The target is an HTH hxlR-type domain-containing protein from Sphingomonadales: MKTYQPSRSPCPIGRAARVLGDRWVLLILREAFFGAERFEDFIEPLGINRAALTSRLAILQEAGLMVREPPEGKRARYMLTERAKALTPMYREMADWGAQHLFGEDEAPTDWATKVS

The starting nanobody, numbered sequentially along its chain: DVQLVESGGGLVQPGGSLRLSCAASGFTPLFPVMGWFRQAPGKEREFIGAINLRNGKAYYAISERGRFTISRDNSKNTLYLQMNSLRPEDTAVYYCAAIFLIGGPISEPENYEYWGQGTLVTVSS

Backbone model:
């Protein structure tokens, strides 16, 4: 995956899609909304390989959606920015839509601690 | 049509114990955080504690540390509040609440998206 280059689309959805149109980006942000902060916090629930996570965290930082704290060194935390927190209504709608349309009659979210990708 | 339902409230003598339960019903999203609040007559809702259900970390109001314990039943989607050494000032309606997307402090009731109807705890002789 190449480095993030912002879209010049005149459509706001098109600009958002340049940044959010990657399944891993969406799921990494979801895990951050669920309290993930350290690199390993994202690996376990997602099953994402380390190189793929590294590249997406870089994209999220370049897009202004996450910050690395401290910016340099070991044991960094990856924190949501205010720009990313503004996505909360979108994630709410996505969850509601998925629950309504993508679960069969015999399916339900399993339990409070179920890990999903 | 998500519902949080508290149970286990009642009358208890000072020094006694109670265990409250909170169960979710309906099409429930997976909550990363569930918490307990209480509201005494004429008072604002007060944070008791919360747990992150994805990592098991629990957070308590400093004033309640040591008397109250939050736990969960892994075989059922039920959150518990164990209250020990109860005092008359613990008399309140106790609420279960949940956060779907963490965007602010978990001690603030404004950040909780789902609320139960409450269960009354009365601590009296």
């Amino acid at each position: 995956m190449k480095t993030y280059q912002p879209s010049r689309s005149p459509c706001p959805i098109g600009r958002a899609a340049r940044v959010l149109g990657d399944r891993w980006v969406l799921l990494i942000l979801r895990e951050a909304f669920f309290g993930a902060e350290r690199f390993e916090d994202f690996i376990e629930p997602l099953g994402i390989n380390r190189a793929a996570l590294t590249s997406r965290l870089a994209i999220l930082q370049e897009a202004g959606l996450m910050v690395r704290e401290p910016p340099e060194g070991k044991r960094a935390r990856y924190m949501l920015t205010e720009r990313a927190k503004a996505l909360t209504p979108m994630y709410r709608e996505m969850a509601d839509w998925g629950a309504q349309h993508l679960f069969g009659e015999d399916e339900a979210p399993t339990d409070w601690a179920t890990k999903v990708s | 049509d998500v519902q949080l339902v508290e149970s286990g409230g009642g009358l208890v003598q000072p020094g006694g114990s109670l265990r409250l339960s909170c169960a979710a019903s309906g099409f429930t999203p997976l909550f990363p955080v569930m918490g307990w609040f209480r509201q005494a007559p004429g008072k604002e809702r007060e944070f008791i504690g919360a747990i992150n259900l994805r990592n098991g970390k629990a957070y308590y109001a400093i004033s309640e540390r040591g008397r109250f314990t939050i736990s969960r039943d892994n075989s059922k989607n039920t959150l518990y509040l164990q209250m020990n050494s109860l005092r008359p000032e613990d008399t309140a309606v106790y609420y279960c609440a949940a956060i779907f997307l963490i965007g602010g402090p978990i001690s603030e009731p404004e950040n909780y998206e789902y609320w139960g109807q409450g269960t009354l705890v009365t601590v009296s002789s």

All structures and binding effects described here are computed, and none has been measured in an experiment.

Q: What do L30Y and L101I do to the starting nanobody, the first template?

A: Predicted affinity decreases. In the template, L30 in CDR1 rests against target P109 and W112, and L101 in CDR3 against target F33, T88 and Y91. The variant cannot be placed reliably, so its contacts are unknown.

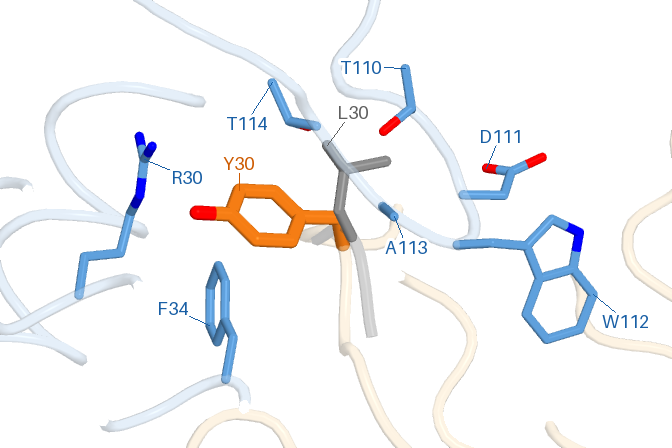
L30Y near target F34, D111 and W112, with the old side chain gray, the new one orange and target residues blue. Dashes in these pictures mark polar contacts in a single prediction; a bond that most other predictions lack is treated as absent in the text.

Q: How does a variant with F31S and R54I fare?

A: It is predicted to bind far more weakly. Binder F31 has no stable contact, but R54 in CDR2 forms a salt bridge with target E31 and lies against target F34. Isoleucine cannot pair charges, a possible cause, though the new pose is uncertain.

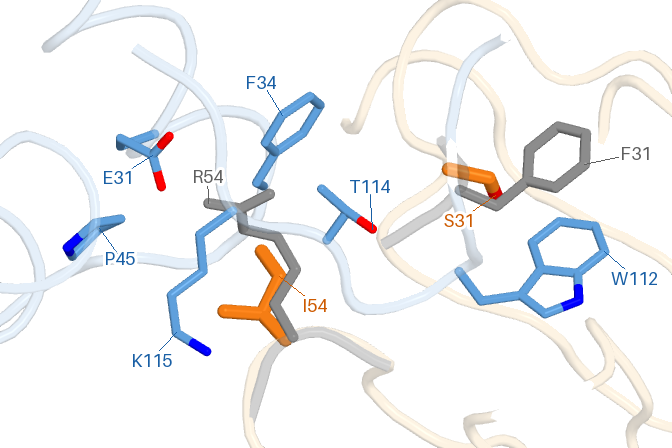
F31S and R54I, overlaid on the template's pose, near target E31, F34 and W112.

Q: What about F31I with R54Y?

A: Predicted affinity falls sharply. The charge facing target E31 again disappears along with the binder's F31 ring, and no dependable pose shows which loss matters.

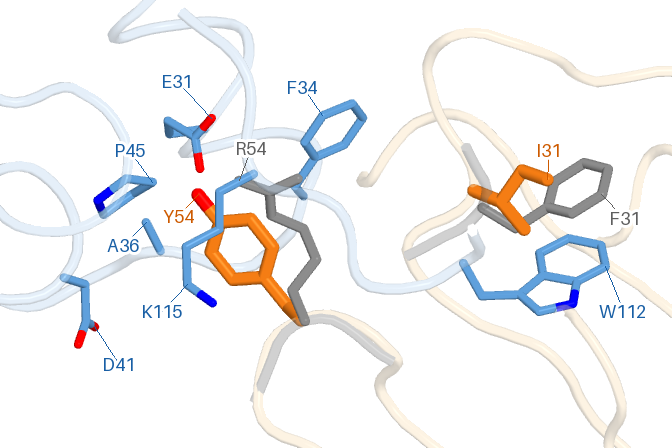
F31I and R54Y, overlaid on the template's pose, near target E31, F34 and P45.

Q: What does R54K do alone?

A: The variant is predicted to bind more weakly, and its placement is uncertain. Lysine keeps the positive charge, so arginine's reach or hydrogen-bonding geometry toward target E31 may matter in this template.

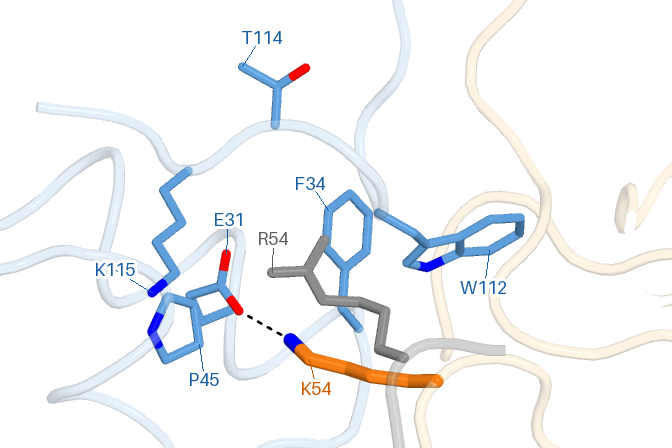
R54K near target E31, F34 and W112.

Q: What follows from F27Y and Y114I?

A: Predicted affinity is essentially unchanged, and the template stays. Binder Y27 keeps the contact with target P109 and adds A99, while I114 gives up a hydrogen bond to target R92. These effects may cancel, or both may be small.

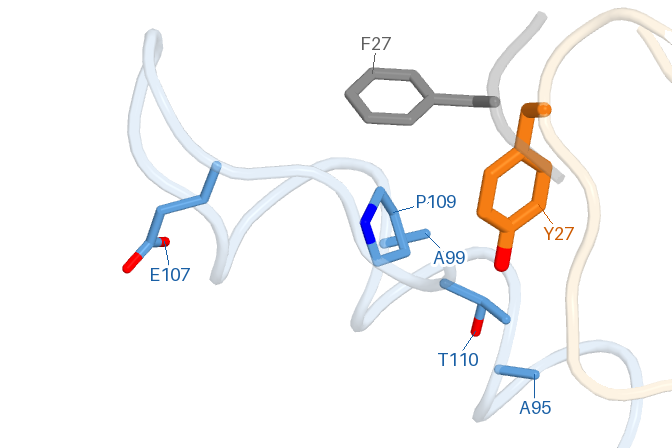
F27Y near target A95, A99 and P109.

Q: How does L30I combine with R54Y?

A: Much weaker binding is predicted, with no trustworthy pose. Isoleucine branches closer to the backbone than leucine and may fit target P109 and W112 less well, while tyrosine cannot keep the salt bridge to target E31.

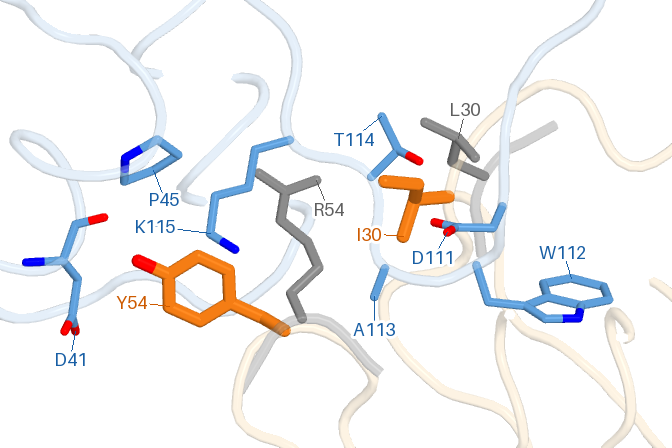
L30I and R54Y, overlaid on the template's pose, near target P45, D111 and W112.

Q: What happens with P32A in CDR1?

A: This variant is predicted to bind more tightly and becomes the template. Alanine touches target F34 as proline does, but the nanobody shifts, and its F100 trades target F34 for Y91. Removing the rigid proline ring may let the binder settle more comfortably against these aromatic residues.

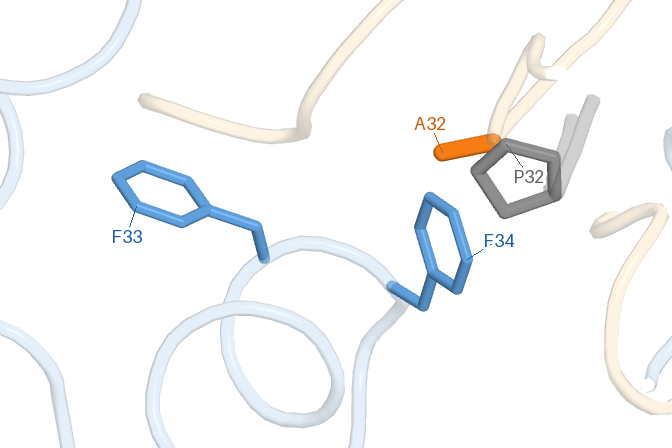
P32A beside target F33 and F34.

Q: What do F27W and A32M do together?

A: Predicted affinity decreases greatly. In the template, F27 only grazes target A99 and P109, and A32 sits against target F34. Both replacements are larger and could crowd the interface, but the pose is too uncertain to confirm this.

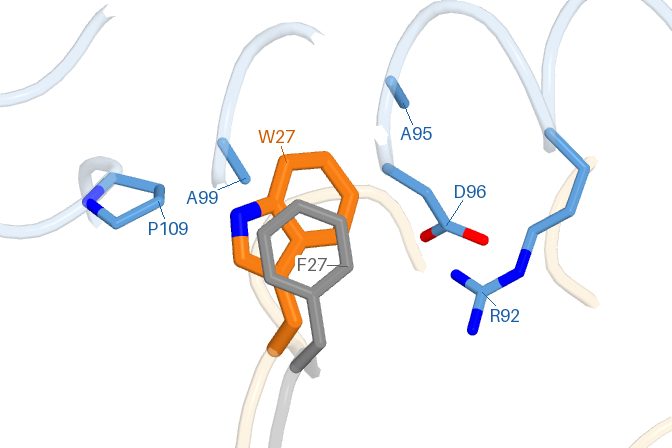
F27W near target A95, A99 and P109.

Q: How does R54Y fare by itself?

A: It is predicted to bind more weakly. Arginine offers a salt bridge to target E31 and, in this template, a hydrogen bond to the target's W112 backbone. Tyrosine loses both, although it hydrogen-bonds to E31, retains contact with target F34 and reaches P45. Binder L53 also meets target W112, but the gains apparently fail to compensate.

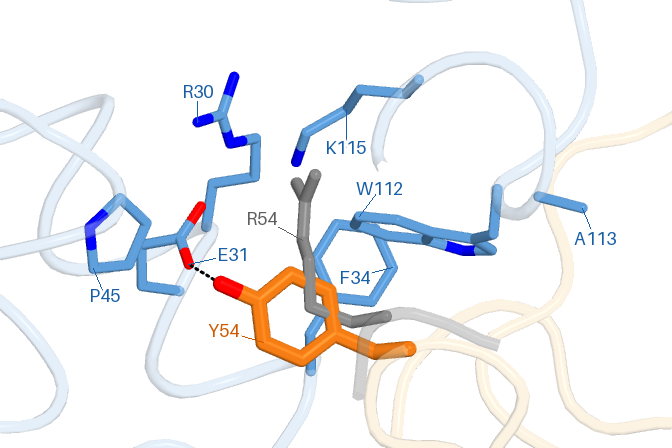
R54Y near target E31, F34, P45 and W112.

Q: What if R54K comes with G103A?

A: Predicted affinity increases, and both substitutions enter the template. Binder K54 keeps only the contact with target F34, giving up arginine's polar bonds but also its closeness to the like-charged target R30. Binder A103 rests against target K85, replacing glycine's backbone hydrogen bond, and binder L53 gains contact with target W112. Since R54K alone lowers predicted affinity, G103A may supply the benefit, but that comparison involves an earlier template.

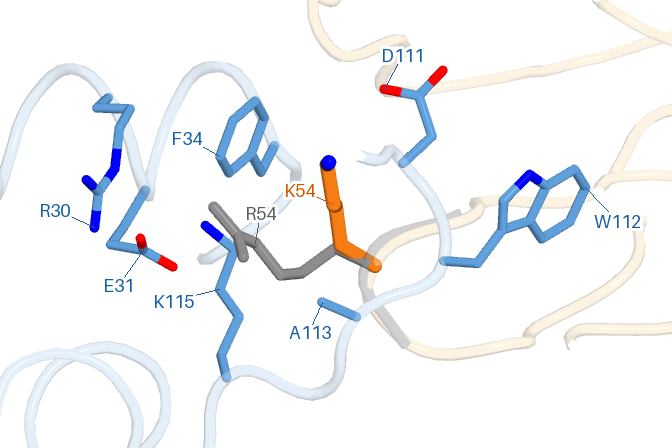
R54K near target R30, E31 and F34.

Q: What is the effect of E113D in CDR3?

A: The variant is predicted to bind far more weakly. Aspartate keeps the salt bridge to target R92, but the pose shifts. Being one carbon shorter, it may hold that partner only at a cost to the fit elsewhere.

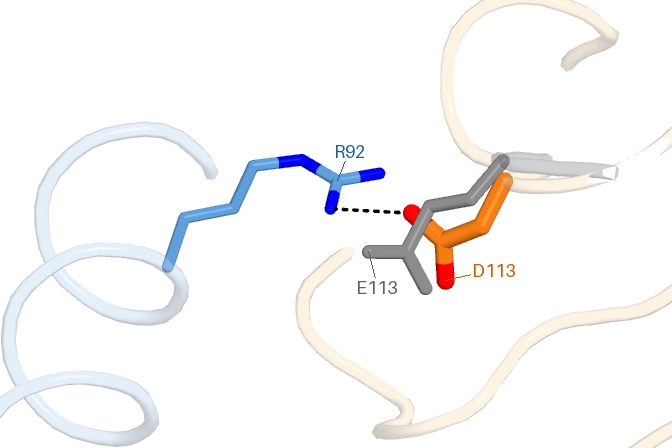
E113D beside target R92, with the template overlaid on the new pose.

Q: And L101I on its own?

A: Predicted affinity drops steeply. The template's leucine nestles among target F33, F34, T88 and Y91. Isoleucine is just as large and also hydrophobic, so this mostly aromatic patch seems sensitive to shape, though the variant yields no reliable pose.

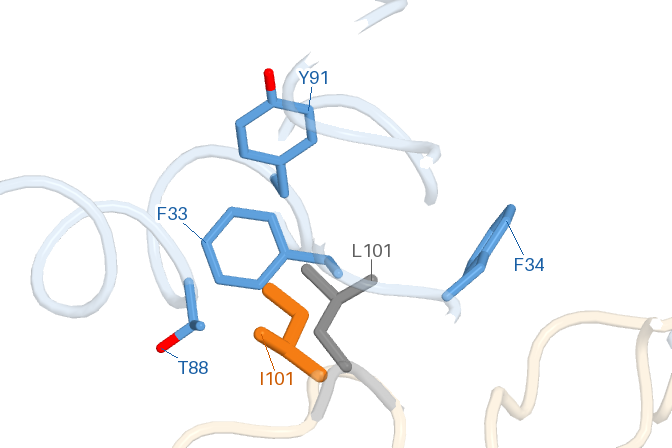
L101I, overlaid on the template's pose, among target F33, F34, T88 and Y91.

Q: What comes of P29S with A58L?

A: Tighter binding is predicted, and both substitutions carry forward. Where binder P29 merely brushes target D111, serine lies against T110 and D111 and forms hydrogen bonds to T110's backbone and side chain. Binder T28 also bonds to that backbone, and binder F27 settles against target F103 and P109. Serine's backbone NH and hydroxyl, both absent from proline, plausibly explain the gain. Binder position 58 has no stable contact before or after, but its contribution is not isolated.

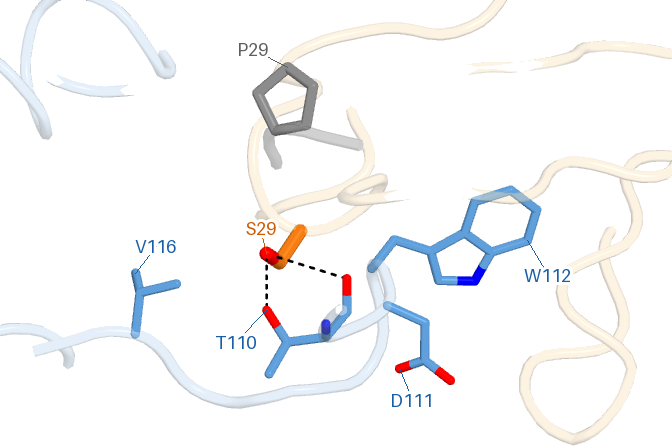
P29S near target T110, D111 and W112, with the previous template overlaid on the new pose.

Q: How does the template respond to S29P and F100I?

A: Its predicted affinity decreases. Proline touches target P109, but the hydrogen bonds from binder positions 28 and 29 to target T110 vanish. Meanwhile, the F100 ring that covers target Y91, R92 and A95 gives way to an isoleucine that only skims F34 and R92. Either loss could be responsible.

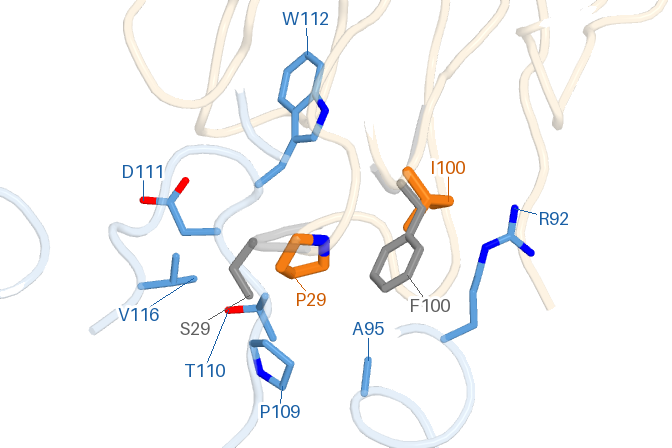
S29P and F100I near target R92, A95, P109 and T110.

Q: What about G26S together with A103Y?

A: This variant is predicted to bind much more weakly. Binder position 26 loses its faint touch on target P109 and T110. Tyrosine keeps alanine's contact with target K85, hydrogen-bonds to it through the binder backbone and reaches target T88. However, binder F27 leaves target F103, and binder T28 loses its bonds to target T110 and W112. This loosening of CDR1 may outweigh the additions, whichever substitution causes it.

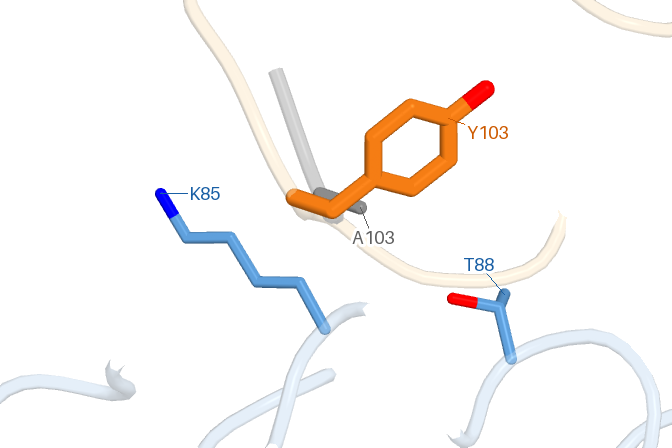
A103Y beside target K85 and T88.

Q: What does L53R do in CDR2?

A: It brings a large decrease in predicted affinity. Leucine lies against target W112, whereas arginine hardly reaches target D111. The pose shifts, and the same F27 and T28 contacts in the binder's CDR1 are lost, suggesting that a hydrophobic partner for W112 helps hold this target loop against the nanobody.

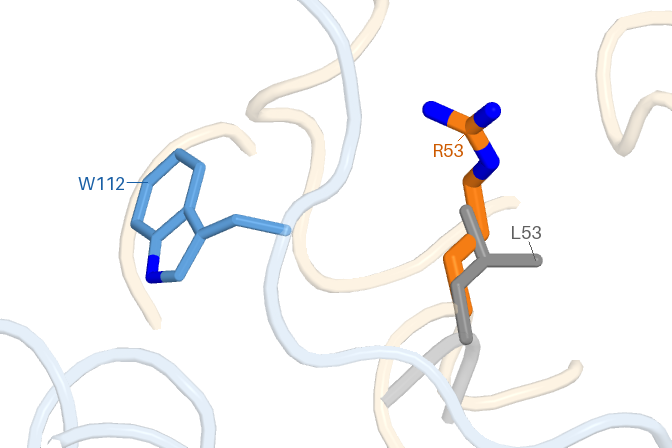
L53R beside target W112.

Q: How do F27W and L101P fare together?

A: Far weaker binding is predicted, without a credible pose. Tryptophan may be too bulky where F27 meets target A99, F103 and P109. Proline constrains the backbone and lacks leucine's reach toward target F33 and Y91. Neither substitution is tested alone.

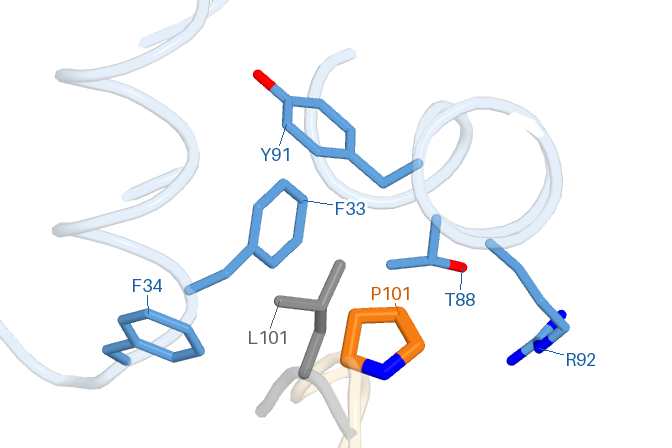
L101P, overlaid on the template's pose, near target F33, F34, T88 and Y91.

Q: Which variant ranks highest overall?

A: The one carrying P29S, P32A, R54K, A58L and G103A, which is predicted to bind far more tightly than the start and has a confidently modeled interface.

Its sequence is: DVQLVESGGGLVQPGGSLRLSCAASGFTSLFAVMGWFRQAPGKEREFIGAINLKNGKLYYAISERGRFTISRDNSKNTLYLQMNSLRPEDTAVYYCAAIFLIAGPISEPENYEYWGQGTLVTVSS

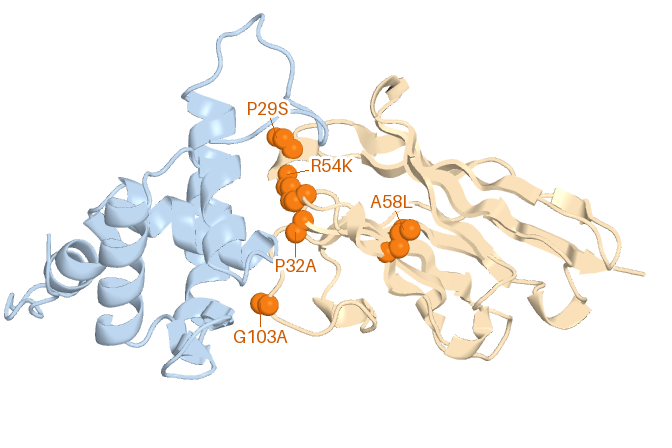
The whole final complex, with the target pale blue, the binder pale orange and side chains that differ from the start as orange spheres.

Q: What does this target want from a binder?

A: The predictions favor closely fitted hydrophobic side chains against the target's helices. In the binder, that means leucine at 101 among target F33, F34, T88 and Y91, phenylalanine at 100, and small alanines at 32 and probably 103. Binder I102 adds a backbone hydrogen bond to target F33, and position 113 is better served by glutamate than aspartate opposite target R92.

Along the target's P109 to W112 loop, the models favor binder F27 and L53 for nonpolar contact, with T28 and S29 supplying hydrogen bonds. At binder position 54, arginine beats lysine and tyrosine in single substitutions, although lysine serves alongside A103.

The predictions argue against proline at binder position 32, isoleucine at 101 and arginine at 53. Proline at 29 or 101, tryptophan at 27, bulky residues at 32 or 103, and replacements of L30 or F31 also look unfavorable, but that evidence comes only from paired substitutions.